The target is a bacterial PIN family toxin component of a toxin-antitoxin system.

Target sequence: MRYAFDTNILVSALLIADSLPAQALAKAETTGIVLYSLPVLAEITEVLSRPKLARYLDEDTTPQFLARISRSWQEVSIIHTIQACRDPKDDKFLELALNGEANVLVTGDKDLLELDPYQGLPILTAADFLQQAQMPRE

Starting nanobody, numbered sequentially along the chain: QLQLVESGGGLVQAGGSMRLSCAASGSVSGYPMGWHRQAPGKQRELVAAILGGKTDYDDSVKGRFTISRDNTKNTVYLQMNSLKVEDTAVYYCARAEFVFSDKTYWGQGTQVTVSS

Predicted structure:
Amino acid sequence: MRYAFDTNILVSALLIADSLPAQALAKAETTGIVLYSLPVLAEITEVLSRPKLARYLDEDTTPQFLARISRSWQEVSIIHTIQACRDPKDDKFLELALNGEANVLVTGDKDLLELDPYQGLPILTAADFLQQAQMPRE
Amino acid sequence: QLQLVESGGGLVQAGGSMRLSCAASGSVSGYPMGWHRQAPGKQRELVAAILGGKTDYDDSVKGRFTISRDNTKNTVYLQMNSLKVEDTAVYYCARAEFVFSDKTYWGQGTQVTVSS
């Protein structure tokens, strides 16, 4: 199984160890492979560097997370671009998922969730992903 | 729909203590939780937050207020000690769906009045 996550789910997973996002990421890492792209990695790095979040992070948390991504996740090259989201910055998650042949995109973003299914890609909340992985839509 | 119900407010003399409770109709575990307050004629401001086992406080209440939660009762607390007249406000409980969520659930608020 191949998994894509939006940045906010990943940041929430890192900040709140007992959260639904954290459980979703742990499930994805134990049952398959998590995908990333350079644009998504850049956004993760930028968000984790914000002063408002730094007060909630241990000094080693960001380096350890980036090492975990580098060691255990799969980089996806973006060949085909997508323009589908109300906020164009969110198109990168659809690009990651489709170029990487993800089985699911996990997000809490309502604008992304409203696109479900996008070209056969299921788009789920962390809660729906944890309770039952939906079959890919035909 | 998640519902948050605050209780424990009322009238207290300056220097006194009060504990606010926020009962949630759903889980508080694994979510950003916070207390905000709004004094008359002022904007609502964050007072205390609890996020992943870490807490943060507005400087005006640091050392006097303590946020905590009981995940088995789906309840968040604000212990307020050494109360000042300036703490007079309506206090609101809030839960975000996740960090940077555009969806925040609010309670209806509970009035806290500190008399001199």
């Amino acid at each position: 199984m191949r998994y894509a996550f939006d940045t906010n789910i990943l940041v929430s997973a890192l900040l709140i160890a007992d959260s639904l996002p954290a459980q979703a990421l742990a499930k994805a890492e134990t049952t398959g492979i998590v995908l990333y792209s350079l644009p998504v990695l850049a956004e993760i790095t930028e968000v984790l560097s914000r002063p408002k979040l730094a007060r909630y992070l241990d000094e080693d948390t960001t380096p350890q997370f980036l090492a975990r991504i580098s060691r255990s996740w799969q980089e996806v090259s973006i060949i085909h671009t997508i323009q589908a989201c109300r906020d164009p910055k969110d198109d990168k998650f659809l690009e990651l998922a489709l170029n990487g042949e993800a089985n699911v995109l996990v997000t809490g973003d309502k604008d992304l969730l409203e696109l479900d299914p996008y070209q056969g890609l299921p788009i789920l909340t962390a809660a729906d992903f944890l309770q039952q992985a939906q079959m890919p839509r035909e | 729909q998640l519902q948050l119900v605050e209780s424990g407010g009322g009238l207290v003399q300056a220097g006194g203590s009060m504990r606010l409770s926020c009962a949630a109709s759903g889980s508080v575990s694994g979510y950003p939780m916070g207390w905000h307050r709004q004094a008359p004629g002022k904007q609502r401001e964050l007072v205390a937050a609890i996020l992943g086992g870490k807490t943060d406080y507005d400087d005006s209440v640091k050392g006097r207020f303590t946020i905590s939660r009981d995940n088995t009762k789906n309840t968040v607390y604000l212990q307020m000690n050494s109360l000042k007249v300036e703490d007079t406000a309506v206090y609101y409980c809030a839960r975000a769906e996740f960090v940077f969520s555009d969806k925040t659930y609010w309670g209806q608020g509970t009035q806290v009045t500190v008399s001199s």

The structures and binding outcomes described here all come from computation, and none has been measured.

## Variant 1: V99S

The replacement V99S in CDR3 scores below the starting design, which serves as the template. Binder V99 rests against target S12 and L15, and its backbone forms a hydrogen bond with S12. With serine, the prediction gives no reliable binding pose. Serine could still offer the same backbone bond, so the likely loss is the nonpolar surface that valine presents to target L15.

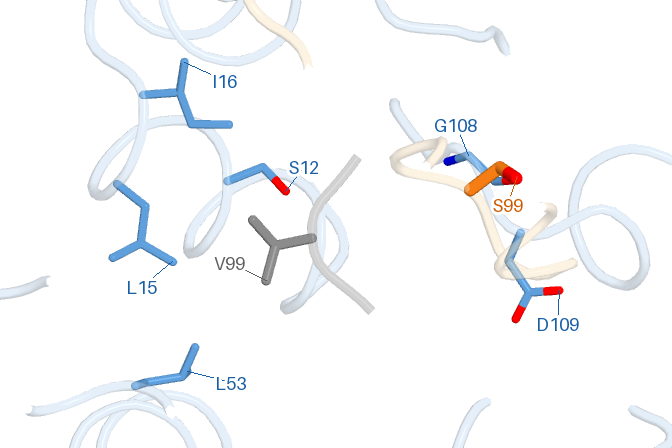
V99S overlaid on the template's pose, with the old side chain in gray, the new one in orange and target residues, including S12, L15 and I16, in blue. Dashes in these pictures mark polar contacts in a single prediction; the description keeps to bonds found in a majority of the models.

## Variant 2: G52F

Computed binding goes down sharply with G52F in CDR2. Binder G52 only grazes target L15 and I16, and the phenylalanine variant cannot be placed on the target with confidence. Glycine has no side chain and can adopt backbone angles that are unfavorable for other residues. A large ring may therefore crowd the target or distort the loop.

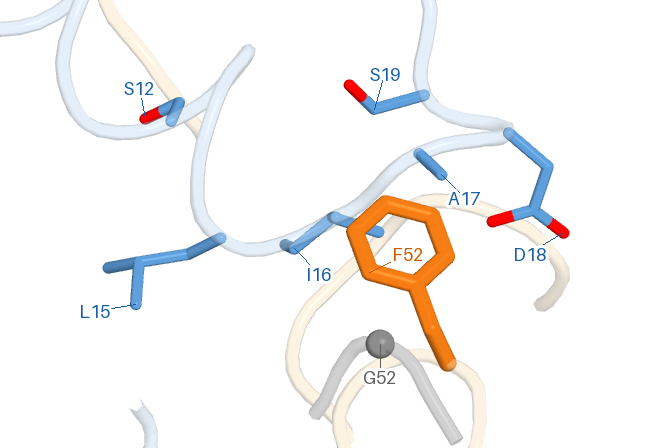
G52F overlaid on the template's pose, near target L15, I16, A17 and D18.

## Variant 3: K54N

K54N, also in CDR2, is expected to hurt binding. In the template, binder K54 lies against target Y56 and forms a salt bridge with target D58, whereas the variant has no dependable pose. Lysine suits this site because it combines a long hydrocarbon stem with a positive tip. The shorter, neutral asparagine cannot keep the charge pair and probably covers less of the aromatic ring.

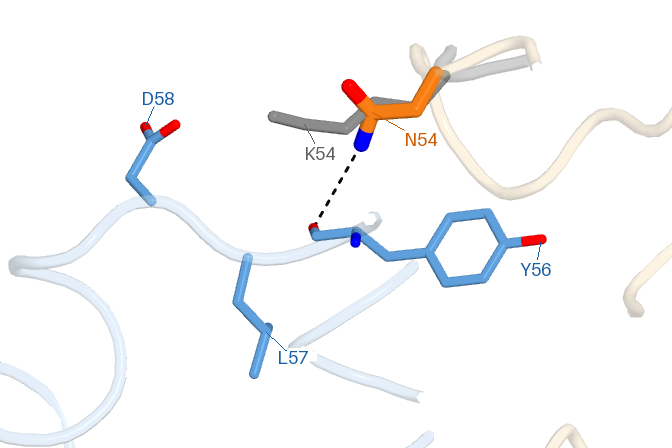
K54N beside target Y56, L57 and D58.

## Variant 4: L51I and A96D

Combining L51I in CDR2 with A96D in CDR3 gives a variant that scores below the template. Binder L51 sits against target I16 and Y56, while binder A96 has no consistent contact with the target. The new pose is uncertain, and the two effects cannot be separated. Isoleucine preserves size and hydrophobicity, whereas aspartate adds a charge at the base of CDR3 that might disturb the loop's support.

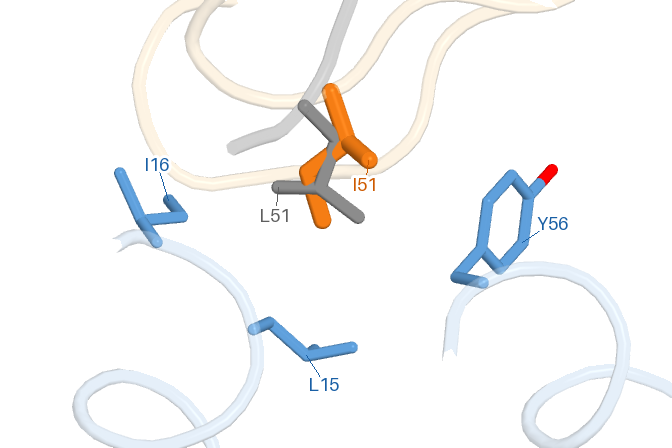
L51I with target L15, I16 and Y56.

## Variant 5: G52D

With G52D in CDR2, computed binding goes down. Glycine's light contact with target L15 and I16 gives way to a complex with no well-defined arrangement. Aspartate would bring a charge next to these nonpolar residues and near target D18. Since both an aromatic and an acidic replacement do poorly, the simpler inference is that this position needs glycine's small size or backbone freedom.

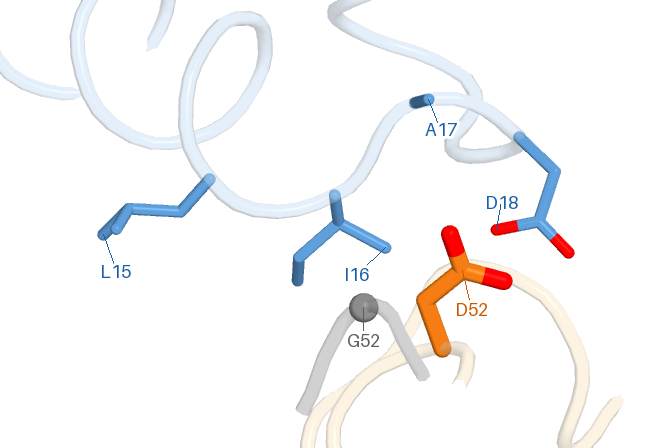
G52D overlaid on the template's pose, next to target L15, I16, A17 and D18.

## Variant 6: F98T

The CDR3 replacement F98T scores below the template. Binder F98 lies against target N8 and G108, but no trustworthy pose emerges with threonine. A target glycine leaves its backbone accessible to a broad, flat side chain. Threonine is probably too short to cover that surface as the ring does.

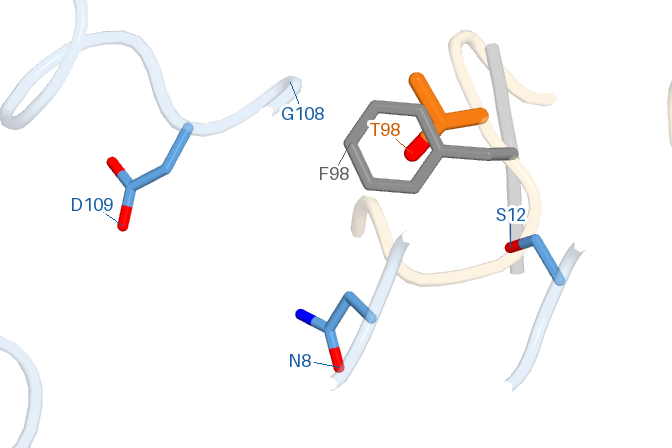
F98T overlaid on the template's pose, with target N8, S12, G108 and D109.

## Variant 7: F100Q

F100Q in CDR3 is expected to hurt binding severely. Binder F100 nestles against target V47 and L53, which form a hydrophobic patch, and the glutamine variant has no reliable placement. Glutamine has considerable reach, but its amide needs hydrogen-bond partners that these side chains cannot supply. The result suggests that nonpolar cover for this patch is an important part of the interface.

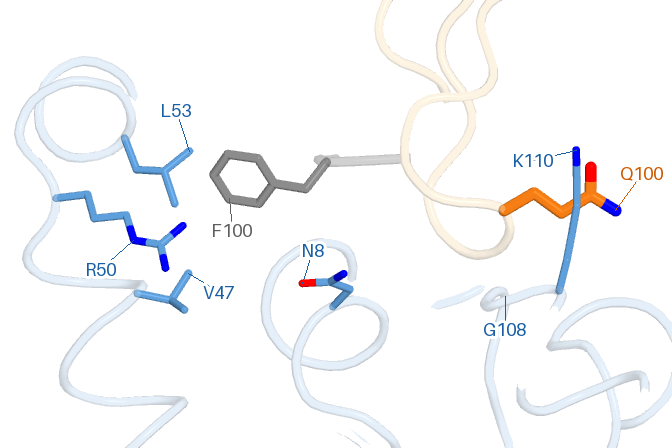
F100Q overlaid on the template's pose, among target N8, V47, R50 and L53.

## Variant 8: P32L and K103D

Computed binding goes down when P32L in CDR1 is paired with K103D in CDR3. In the template, binder P32 contacts target I16, and binder K103 lies near the similarly charged target K110. Reversing the binder's charge could in principle relieve repulsion, but the pose is too uncertain to show a new salt bridge. Losing proline may outweigh such a benefit, or the aspartate may itself be unfavorable.

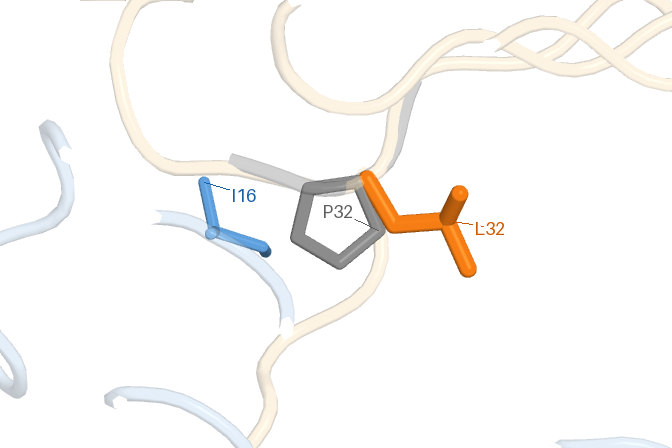
P32L overlaid on the template's pose, beside target I16.

## Variant 9: G52M and F100E

The variant carrying G52M in CDR2 and F100E in CDR3 scores far below the template. It yields no credible pose in which to examine new contacts. Methionine adds bulk where binder G52 skims target L15 and I16, and glutamate puts a charge where binder F100 covers target V47 and L53. Both are plausible liabilities given the earlier single replacements, although their shares of the loss are unknown.

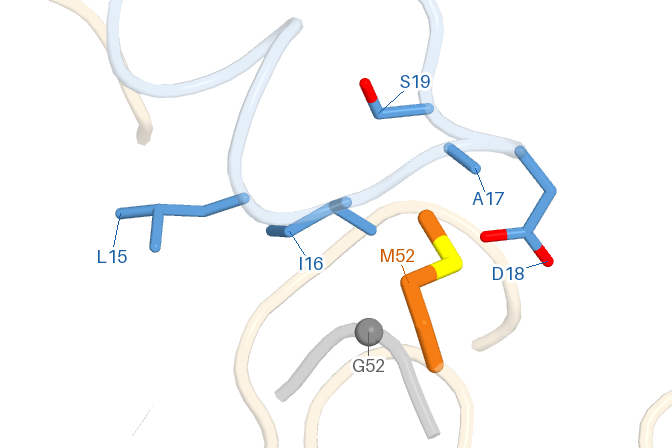
G52M overlaid on the template's pose, near target L15, I16, A17 and D18.

## Variant 10: P32V

Made alone, P32V in CDR1 is expected to hurt binding. Binder P32 rests on target I16, and the prediction does not settle on a pose once valine takes its place. Valine is nonpolar and similar in size, so hydrophobicity alone seems insufficient. Proline's ring may fit target I16 more closely or hold CDR1 in a useful shape.

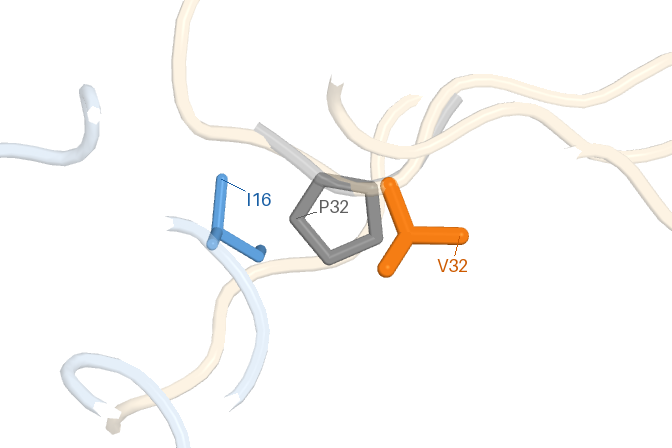
P32V overlaid on the template's pose, next to target I16.

## Variant 11: G30A and F100N

Together, G30A in CDR1 and F100N in CDR3 score below the template. Binder G30 makes only glancing contact with target I16, D18 and S19, while binder F100 covers target V47 and L53. The variant's contacts cannot be assigned reliably. A short, polar asparagine is probably a poor match for the hydrophobic patch, but alanine's contribution is not isolated. The starting design remains the template.

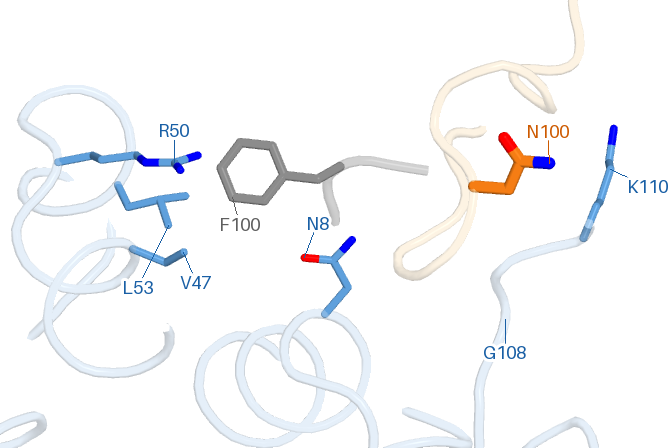
F100N overlaid on the template's pose, with target N8, V47, R50 and L53.

## Variant 12: L51I and D56S

Computed binding goes up with L51I and D56S, both in CDR2. Binder I51 keeps leucine's contacts with target I16 and Y56. Binder D56 forms a salt bridge with target R55 and leans on target Y56. Serine gives up that salt bridge, but stays against the tyrosine and forms a hydrogen bond with it.

A small, neutral hydroxyl may be easier to accommodate beside the aromatic ring than a carboxylate, which is costly to remove from water. Neither replacement is tested alone, so the gain belongs to the pair. Both are carried forward in the template.

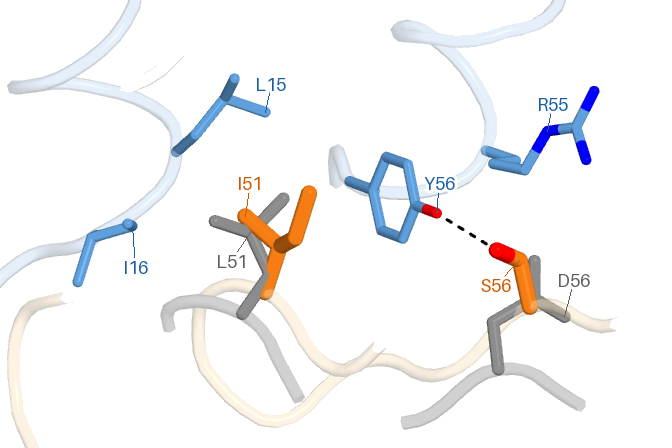
L51I and D56S with target L15, I16, R55 and Y56.

## Variant 13: F98Y

F98Y in CDR3 scores above the updated template. In that template, binder F98 contacts target G108, whereas tyrosine reaches target I9 and P21 as well. Tyrosine keeps the flat ring and extends it with a hydroxyl group. No new hydrogen bond is seen, so fuller occupation of the site is the more likely explanation. The template now includes Y98 alongside I51 and S56.

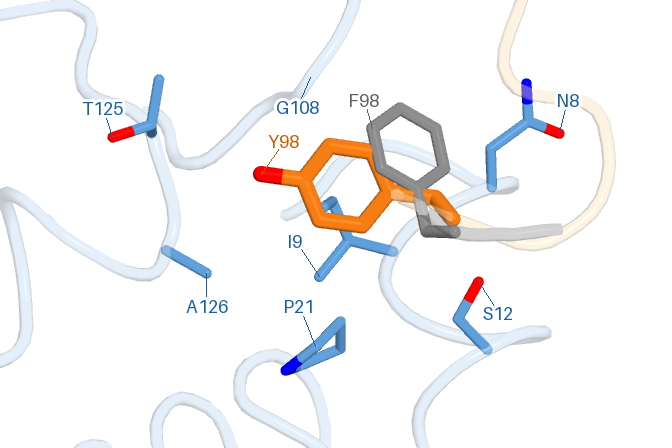
F98Y among target N8, I9, P21 and G108.

## Variant 14: S56T and Y98W

The combination of S56T in CDR2 and Y98W in CDR3 is expected to hurt binding greatly. Binder T56 keeps serine's packing and hydrogen bond with target Y56 and adds contact with target R55. Binder W98 retains target I9 and G108 but loses P21, while binder F100 gains contact with target V11.

These modest changes do not readily explain so large a drop. The bulkier tryptophan may fit its site poorly, or threonine's branch may strain CDR2, and the paired result cannot distinguish the two. The template keeps S56 and Y98.

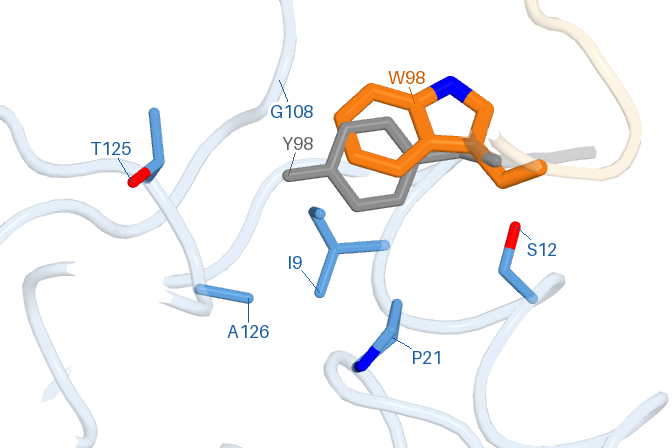
Y98W near target I9, S12, P21 and G108.

## Variant 15: Y31R

With Y31R in CDR1, computed binding goes down steeply. Binder Y31 lightly brushes target I16 and L20, and arginine keeps only the marginal contact with I16. Binder F100 again picks up target V11. The contacts alone do not account for the size of the loss. Tyrosine may help organize the binder's own loops, or a positive charge may be unwelcome beside this nonpolar surface. Y31 stays in the template.

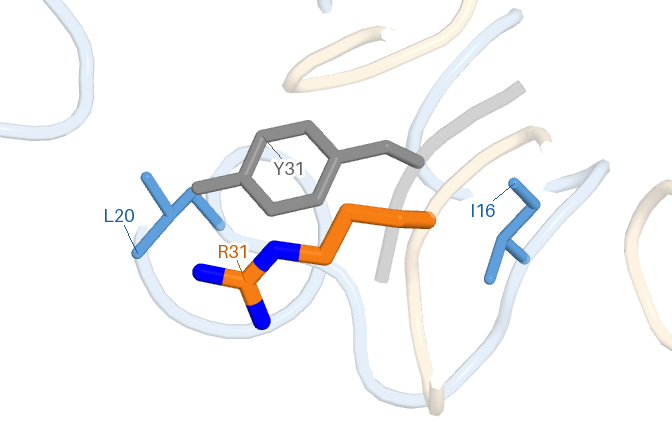
Y31R beside target I16 and L20.

## Variant 16: F100L

The CDR3 replacement F100L is expected to help binding. In the template, binder F100 contacts target N8, V47 and L53. Leucine preserves these contacts, adds target V11 and forms a backbone hydrogen bond with target N8. Elsewhere, binder I51 gains contact with target L15, and binder V99 with target I16.

Unlike the polar and charged residues tried here, leucine keeps the patch under nonpolar cover, and its smaller size may let the loops settle closer. Reaching target V11 is unlikely to be the whole explanation, since that also occurs in variants 14 and 15. L100 is retained.

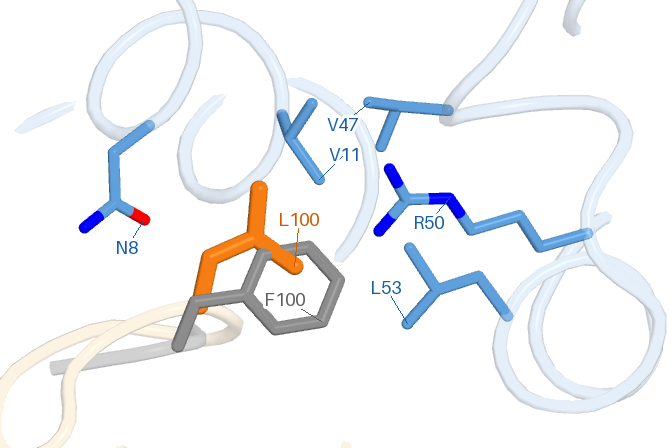
F100L among target N8, V11, V47, R50 and L53.

## Final design and target preferences

The best design overall is variant 16, which carries L51I, D56S, F98Y and F100L. It scores far above the starting nanobody, and its interface is predicted with confidence.

Final sequence: QLQLVESGGGLVQAGGSMRLSCAASGSVSGYPMGWHRQAPGKQRELVAAIIGGKTSYDDSVKGRFTISRDNTKNTVYLQMNSLKVEDTAVYYCARAEYVLSDKTYWGQGTQVTVSS

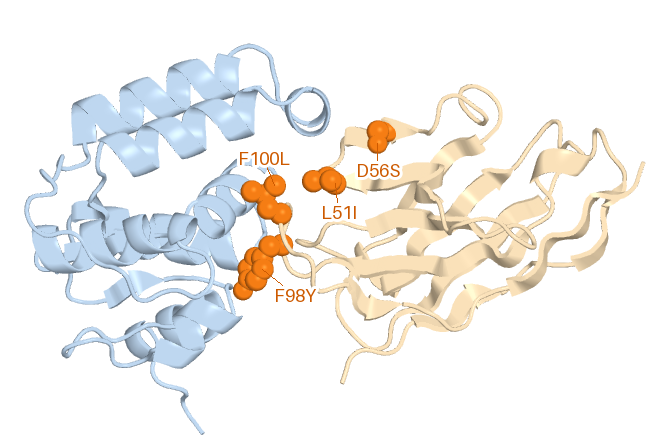
The whole final complex, with the target in pale blue, the binder in pale orange and the side chains that differ from the start as orange spheres.

The predictions favor a binder whose CDR3 fits closely against a largely nonpolar target surface. At binder position 98 they prefer tyrosine, which spans target N8, I9, P21 and G108. Position 99 suits a compact hydrophobic residue, with valine contacting target V11, S12, L15 and I16. Position 100 also calls for a hydrophobic side chain, and leucine is preferred to phenylalanine against target V11, V47 and L53. Backbone hydrogen bonds from binder V99 to target S12 and from binder L100 to target N8 accompany this packing.

In CDR2, the favored arrangement surrounds target Y56. An aliphatic residue at binder position 51 bridges that ring and target L15 and I16, a long positive side chain at 54 pairs with target D58, and a small hydroxyl residue at 56 hydrogen-bonds to the tyrosine. The support for binder I51 and S56 applies to them jointly. In CDR1, binder P32 rests on target I16, and binder S29, which is never varied, forms a hydrogen bond with target D18.

The predictions argue against small polar replacements at binder positions 98 and 99, polar or charged ones at 100, and a short neutral one at 54. They also disfavor combining T56 with W98, adding a side chain at G52, and exchanging P32 for an ordinary aliphatic residue or Y31 for arginine. Binder G52 and Y31 have little contact with the target, yet the predictions strongly favor keeping both.